The target was a DNA-binding transcriptional regulator of the ArsR family, from Actinomycetes.

Target sequence: MTQHTATRDTAPGAPGPEASGAARCPADGTVPGQDGQDGQEVAELSPAVHAFLKALASPARQRVMLLFARGAELTVGQVAEATGLAQPRASEQLAELRRGGILTSRKDGKTVLHRADKRASAAALAELQAYLQHCC

Starting nanobody, numbered sequentially along the chain: EVQLLESGGGEVQPGGSLRLSCAASGFTSDYLFESWYRQAPGKQREWVSVILSGGITMYAESVKGRFTISRDNAKNTLYLQMSSLRAEDTAVYYCAKASKSSSGGSPSYWGQGTLVTVKP

Computed backbone of the complex, before any changes:
Amino acid sequence: MTQHTATRDTAPGAPGPEASGAARCPADGTVPGQDGQDGQEVAELSPAVHAFLKALASPARQRVMLLFARGAELTVGQVAEATGLAQPRASEQLAELRRGGILTSRKDGKTVLHRADKRASAAALAELQAYLQHCC
Amino acid sequence: EVQLLESGGGEVQPGGSLRLSCAASGFTSDYLFESWYRQAPGKQREWVSVILSGGITMYAESVKGRFTISRDNAKNTLYLQMSSLRAEDTAVYYCAKASKSSSGGSPSYWGQGTLVTVKP
């Protein structure tokens, strides 16, 4: 099972959990304009968050993500080996995880190593949280 | 040099159990994961299971619920507990170990294999 409760290190920039508690509409004491300005197209998730969600929405990719726990760095071949995927399939899964900001890669000589991109993942989560707080 | 040696194969009736072992010698603890593969006669080698250095395990759908991969760090030995064995589990079983080496591709090290035969 891939149900992990992500440990939230901090919630910076998240408007909802602020110490003051409740954001309210003008009748409730809400600061006007916190829902964005008229004329901004803020109803859609950013391309980064969209790619993040798309990358997560596959059980196969969720299994691949487990390989990168605890700072592991793996090549495409090692991912294929660990999951039983054919190498082209493993490459496709890794590419989608990179596009979604879940993994990043680096070159080490002629070899490409993949690893979790905790910074990009945290940014996507924070943006998604802010979006949901404005719409819900 | 690093060596992996499988053992514990043998002949068993359908529904029976076996435990395979893979002893590693000359190998450091700096590894990424360990795996079991199997190859039936005339077929391609097939992935069976993996254990990551952090303890997470995964299984091929065909063996899930029947096979359990585990490791004894003190003995530097990988195990595959097989139960509810079926005729289609007949194969040579191989252990494999991936090191932190930066070369891509297949597992860094393979054992020579141990034969499991499930007979009626």
């Amino acid at each position: 099972m891939t149900q992990h409760t992500a440990t939230r290190d901090t919630a910076p920039g998240a408007p909802g959990p602020e110490a003051s508690g409740a954001a309210r509409c003008p009748a409730d004491g809400t600061v006007p304009g916190q829902d964005g300005q008229d004329g901004q197209e803020v109803a859609e998730l950013s391309p980064a968050v969209h790619a993040f969600l798309k990358a997560l929405a596959s059980p196969a990719r969720q299994r691949v993500m487990l390989l990168f726990a605890r700072g592991a760095e793996l090549t495409v071949g090692q991912v294929a080996e660990a999951t039983g995927l054919a190498q082209p399939r493993a490459s496709e899964q890794l590419a989608e995880l990179r596009r979604g900001g879940i993994l990043t890669s680096r070159k080490d000589g002629k070899t490409v190593l993949h690893r979790a991109d905790k910074r990009a993942s945290a940014a996507a989560l924070a943006e998604l949280q802010a979006y949901l707080q404005h719409c819900c | 040099e690093v060596q992996l040696l499988e053992s514990g194969g043998g002949e068993v009736q359908p529904g029976g159990s076996l435990r395979l072992s893979c002893a590693a010698s000359g190998f450091t603890s700096d590894y990424l994961f360990e795996s079991w593969y199997r190859q039936a006669p005339g077929k391609q080698r097939e992935w069976v299971s993996v254990i990551l250095s952090g303890g997470i395990t995964m299984y091929a759908e065909s063996v899930k619920g029947r096979f359990t991969i585990s490791r004894d760090n003190a003995k530097n030995t990988l195990y595959l507990q097989m139960s509810s064995l079926r005729a289609e589990d007949t194969a040579v079983y191989y252990c494999a170990k991936a090191s932190k080496s930066s070369s891509g591709g297949s597992p860094s090290y393979w054992g020579q294999g141990t034969l499991v035969t499930v007979k009626p």

All structures and binding outcomes described here were predicted computationally, not measured.

The first design carried S53→R in the binder's CDR2, where the serine had made no consistent contact with the target. Predicted affinity increased, and this design became the baseline. The arginine found no consistent partner either, although binder F33 now rested against target L74. Any benefit may have been indirect, since the contacts at position 53 did not explain it.

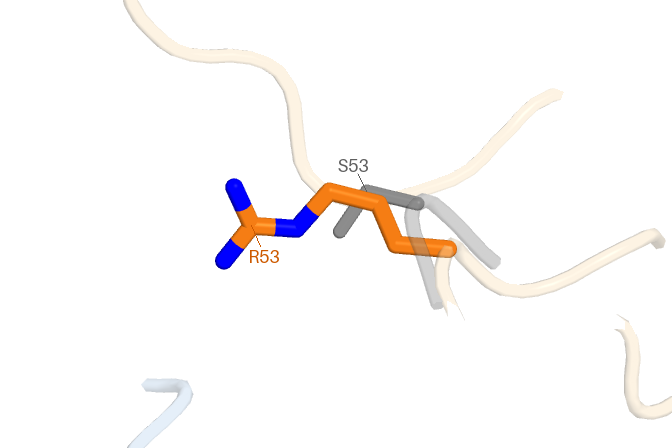
S53→R, with the old side chain in gray and the new one in orange; target residues, blue in close-ups, were too distant to be drawn here. In every panel, a dashed line is a polar contact in that particular model; the description keeps to bonds found in a majority of the models.

In CDR3, S103→R replaced a serine that grazed target D108 and T111. Predicted binding was essentially unchanged, so the baseline kept its serine. The arginine formed a salt bridge with target D108, while the backbone of binder G104 lost its hydrogen bond to that same aspartate. One polar interaction may simply have been traded for another.

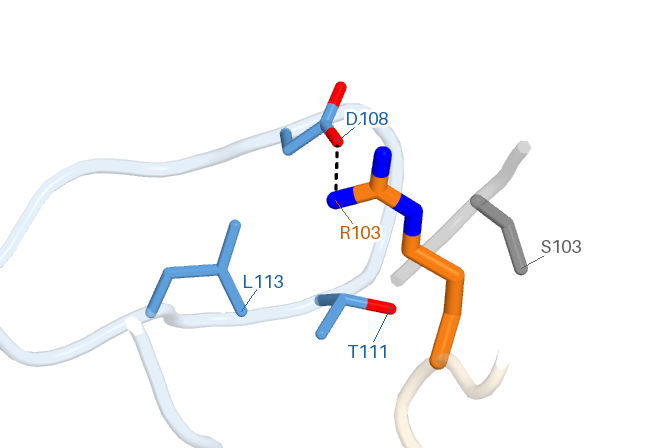
S103→R near target D108, T111 and L113, with the old binder laid onto the new pose.

V50→F changed a CDR2 valine that sat against target A82. This design scored far below the baseline and was dropped. It could not be placed on the target with confidence, so its contacts could not be read. A phenyl ring was probably too large for the space that valine filled against the target helix.

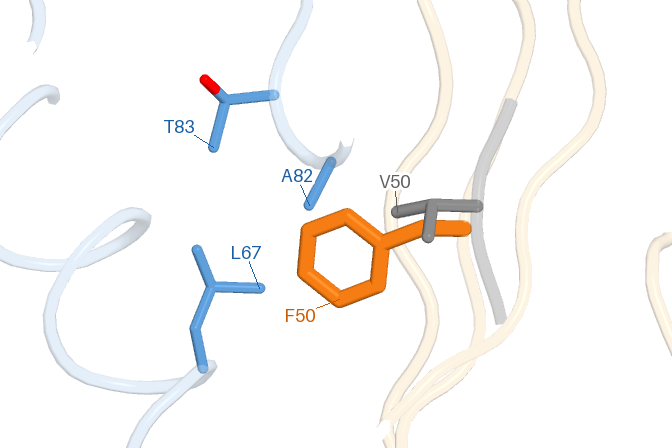
V50→F with target L67, A82 and T83.

The CDR1 mutation L32→D replaced a leucine in marginal contact with target E73, L74 and Q78. Predicted affinity decreased sharply, and the leucine stayed. The aspartate lay against target L74, and the hydrogen bond from binder G104 to target D108 was lost. A carboxylate was likely a poor match for a spot beside a hydrophobic leucine and near the acidic target E73.

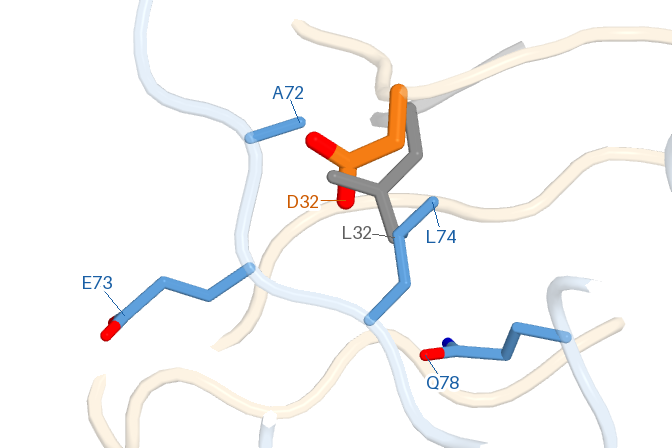
L32→D with target A72, E73, L74 and Q78.

S103→K put lysine in place of the CDR3 serine that brushed target D108 and T111. The design was expected to be a weaker binder and was set aside. The lysine kept only a faint contact with T111, while binder F33 lost touch with target L74 and binder G104 lost its bond to target D108. Unlike arginine, lysine made no salt bridge in return, which suggested that positive charge alone was not enough.

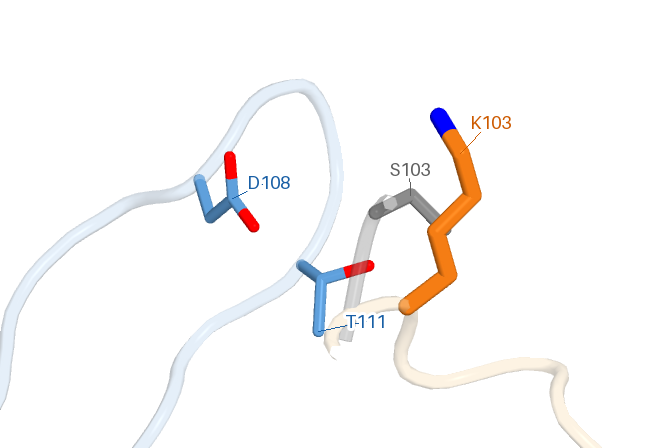
S103→K beside target D108 and T111.

S103→A removed the hydroxyl from the same serine, at the edge of target D108 and T111. Predicted binding was reduced, and serine was retained. The alanine still skimmed T111 but no longer reached D108. Across these variants, the residues that fared best, serine and arginine, were those in contact with that aspartate, so a polar contact there may have mattered.

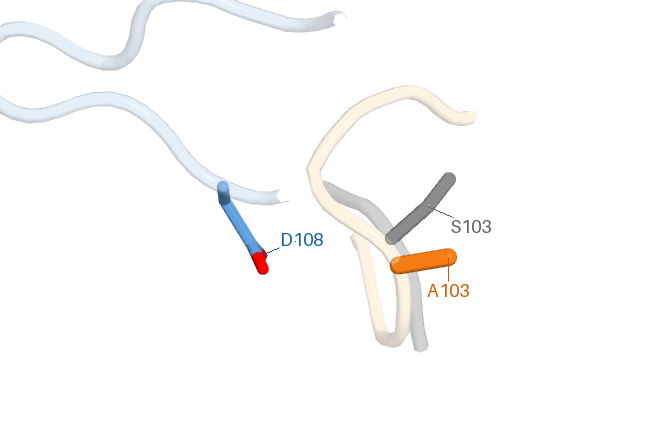
S103→A beside target D108.

Further along CDR3, S108→N altered a binder serine that was hydrogen-bonded to target E81. The mutation was predicted to be very harmful and was not kept. No reliable bound arrangement emerged. Asparagine can also donate hydrogen bonds, but its longer amide may not have fitted where the small hydroxyl met the glutamate.

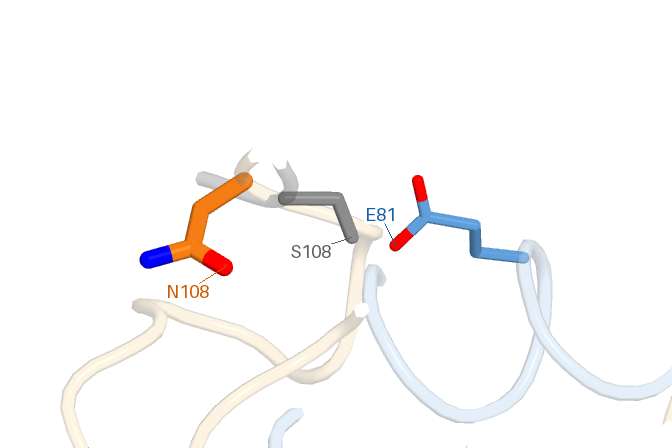
S108→N near target E81, with the variant laid onto the earlier design's pose.

S108→M exchanged that serine, and its hydroxyl bonded to target E81, for a long nonpolar side chain. The design scored far below the baseline, which stood. Methionine leaned on E81 without a hydrogen bond, and binder G104 lost its bond to target D108. Together with the asparagine result, this pointed to a need for a side chain both small and polar.

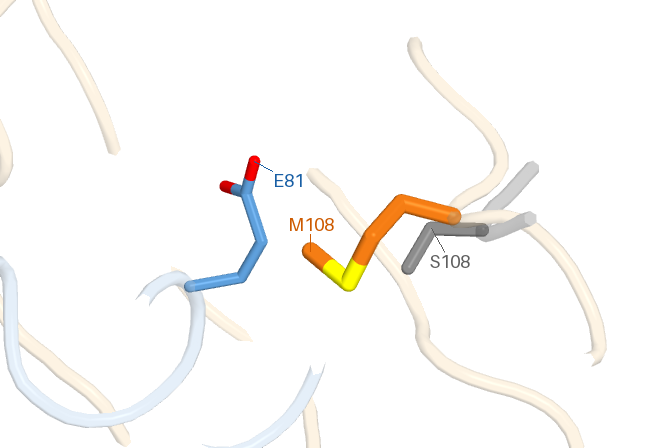
S108→M beside target E81.

In CDR1, S35→R replaced a serine that only just reached target E81. A large decrease in predicted affinity ruled it out. The arginine pressed against E81 but formed no salt bridge, and the bond between binder G104 and target D108 was absent. Despite the complementary charge, it probably crowded a glutamate already surrounded by binder F33, Y37 and S108.

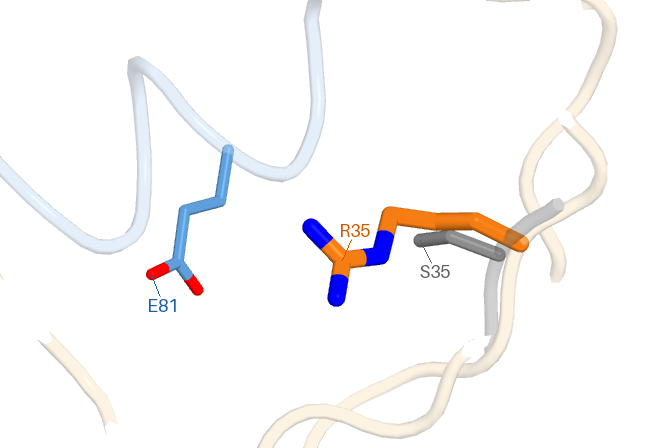
S35→R beside target E81.

G54→T added a side chain to a CDR2 glycine in slight contact with target R70. Predicted binding improved, and the baseline now carried both S53→R and G54→T. The threonine settled against R70, and binder M58 gained contact with target L66, so a closer fit of CDR2 was the likely benefit. The bond from binder G104 to target D108 disappeared here too, suggesting that its loss alone did not account for the earlier declines.

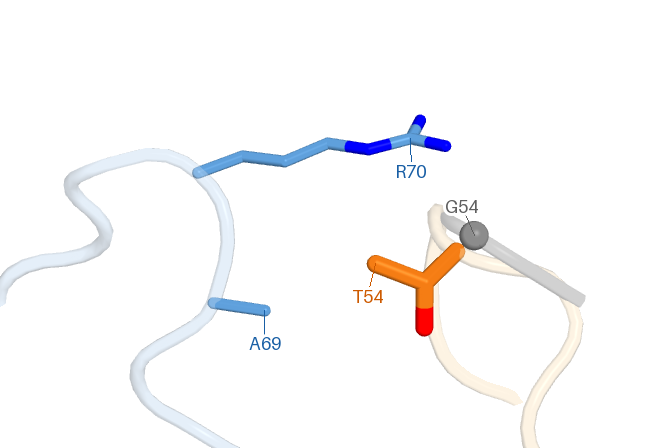
G54→T with target A69 and R70.

V50→Y placed tyrosine at the CDR2 valine resting on target A82. This design was expected to be a much weaker binder and was discarded. As with phenylalanine, no trustworthy placement on the target was obtained. Both results were consistent with a space too tight for an aromatic ring, with or without a hydroxyl.

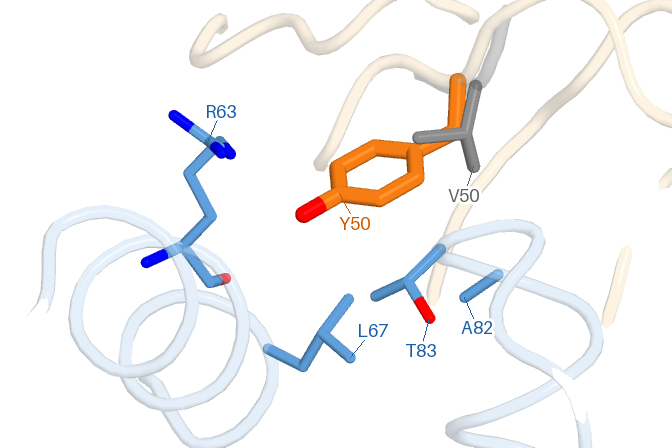
V50→Y with target R63, L67, A82 and T83.

R53→Y replaced the CDR2 arginine, which in the current baseline lightly touched target R70. Predicted affinity decreased, so the arginine remained. The tyrosine made a hydrogen bond to the backbone of target A69. That added bond did not explain the decline, and why arginine outranked both serine and tyrosine was still unclear.

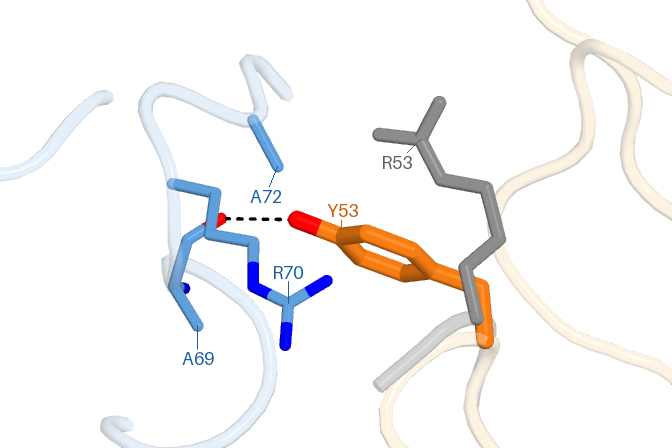
R53→Y with target A69, R70 and A72.

L32→G removed the side chain of the CDR1 leucine, by then in only glancing contact with target Q78. Predicted binding was greatly reduced, and the mutation was left out. The modelled complex was too uncertain to interpret. Since aspartate had also fared badly, the leucine's hydrophobic bulk may have supported the shape of CDR1 more than its sparse target contacts implied.

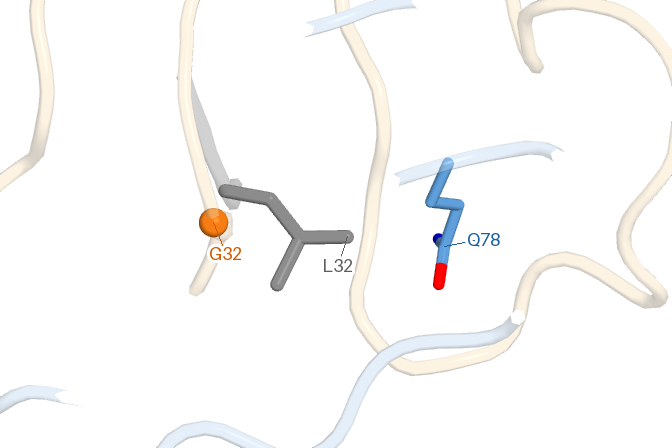
L32→G beside target Q78.

K100→Q neutralized a CDR3 lysine that had no lasting contact with the target. The design scored above the baseline and replaced it, adding K100→Q to the two CDR2 mutations. The glutamine lightly met target G71, A72 and E73. Binder L32 now nestled against target A72 and L74, and the backbone of binder R53 gained a hydrogen bond to target R70. A shorter, uncharged residue may have let the binder sit closer to this target loop.

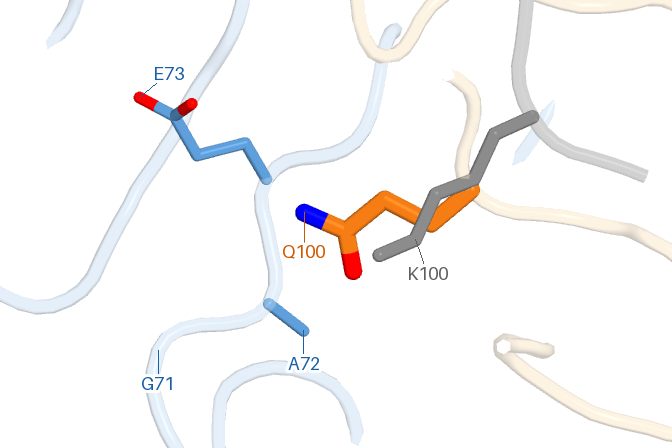
K100→Q with target G71, A72 and E73.

F33→N changed the CDR1 phenylalanine that lay across target Q78, E81 and A82. Predicted affinity fell steeply, and the baseline was unchanged. The variant had no dependable binding geometry. A small polar amide presumably could not cover the stretch of helix that the ring had occupied.

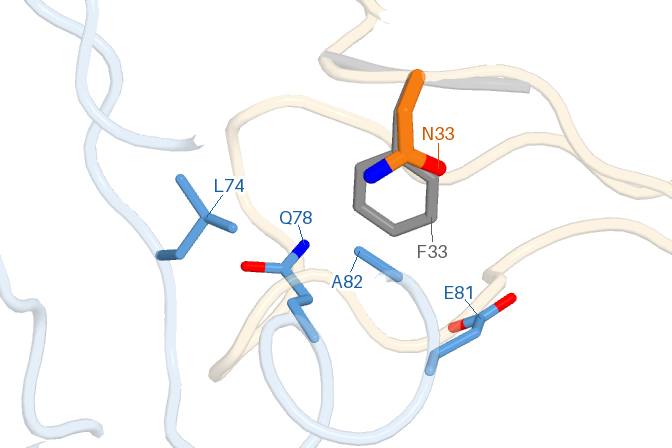
F33→N near target L74, Q78, E81 and A82, with the variant laid onto the earlier design's pose.

F33→Y added a hydroxyl to the same ring over target Q78, E81 and A82. The mutation was predicted to be harmful and was not adopted. Tyrosine kept those contacts, reached target L74, and hydrogen-bonded to E81 and the backbone of Q78, while binder Q100 gained a bond to the backbone of target E73. These richer contacts did not account for the result. Possibly the new bonds failed to repay the cost of taking the hydroxyl out of water.

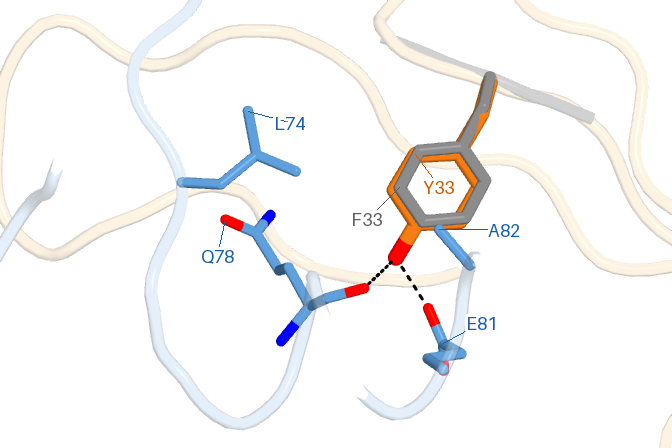
F33→Y with target L74, Q78, E81 and A82.

In CDR2, T54→K replaced the threonine lying against target R70. Predicted binding was strongly reduced, and threonine was kept. The lysine contacted target A69 and R70, but binder R53 lost its hydrogen bonds with R70. A long, positively charged side chain next to both arginines may have disturbed their pairing through repulsion or crowding.

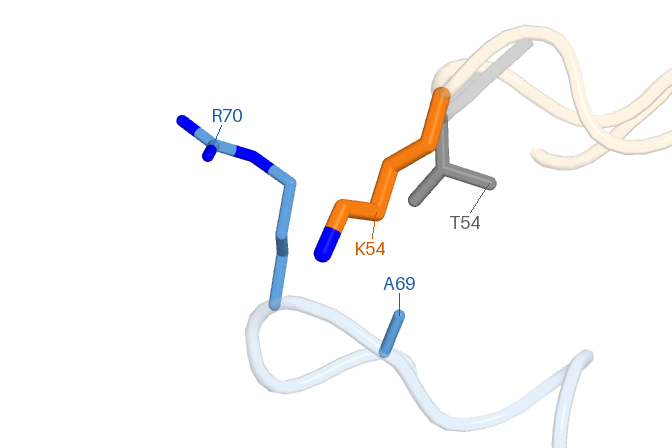
T54→K with target A69 and R70.

F33→I substituted a branched aliphatic side chain for the ring covering target Q78, E81 and A82. The design was expected to be a far weaker binder and was not carried forward. Its position on the target could not be established. Hydrophobicity alone was apparently insufficient, and the milder loss with tyrosine suggested that a flat aromatic ring mattered.

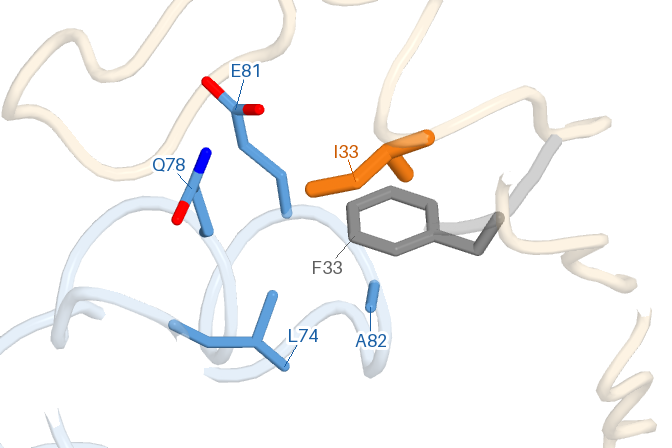
F33→I with target L74, Q78, E81 and A82.

The best design overall combined S53→R, G54→T and K100→Q. It scored far above the starting nanobody, and its interface was predicted with moderate confidence.

Final sequence: EVQLLESGGGEVQPGGSLRLSCAASGFTSDYLFESWYRQAPGKQREWVSVILRTGITMYAESVKGRFTISRDNAKNTLYLQMSSLRAEDTAVYYCAKASQSSSGGSPSYWGQGTLVTVKP

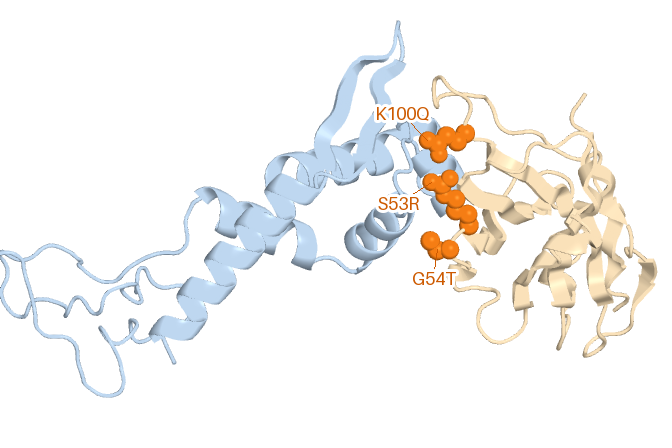
The whole final complex, with the target in pale blue, the binder in pale orange and the side chains that differ from the start as orange spheres.

The predictions favored a close fit around target Q78, E81 and A82. On the binder, that meant phenylalanine at 33, a compact valine at 50, a small serine at 35, and a serine at 108 to hydrogen-bond with target E81. The framework residues Y37 and W47 bonded to the target backbone there, and binder L52, I56 and M58 covered the patch formed by target R63, L66 and L67, though none of these was varied.

Along the target loop from R70 to L74, the predictions favored a binder with hydrophobic leucine at 32, arginine at 53, a modest uncharged threonine at 54, and glutamine over lysine at 100. Serine or arginine served about equally at binder position 103, ahead of lysine or alanine. The binder changes to avoid, by these predictions, were aromatic rings at 50, larger side chains at 35 or 108, lysine at 54, and replacement of L32 or F33. Extra hydrogen bonds did not by themselves raise predicted affinity, as tyrosine showed at both 33 and 53.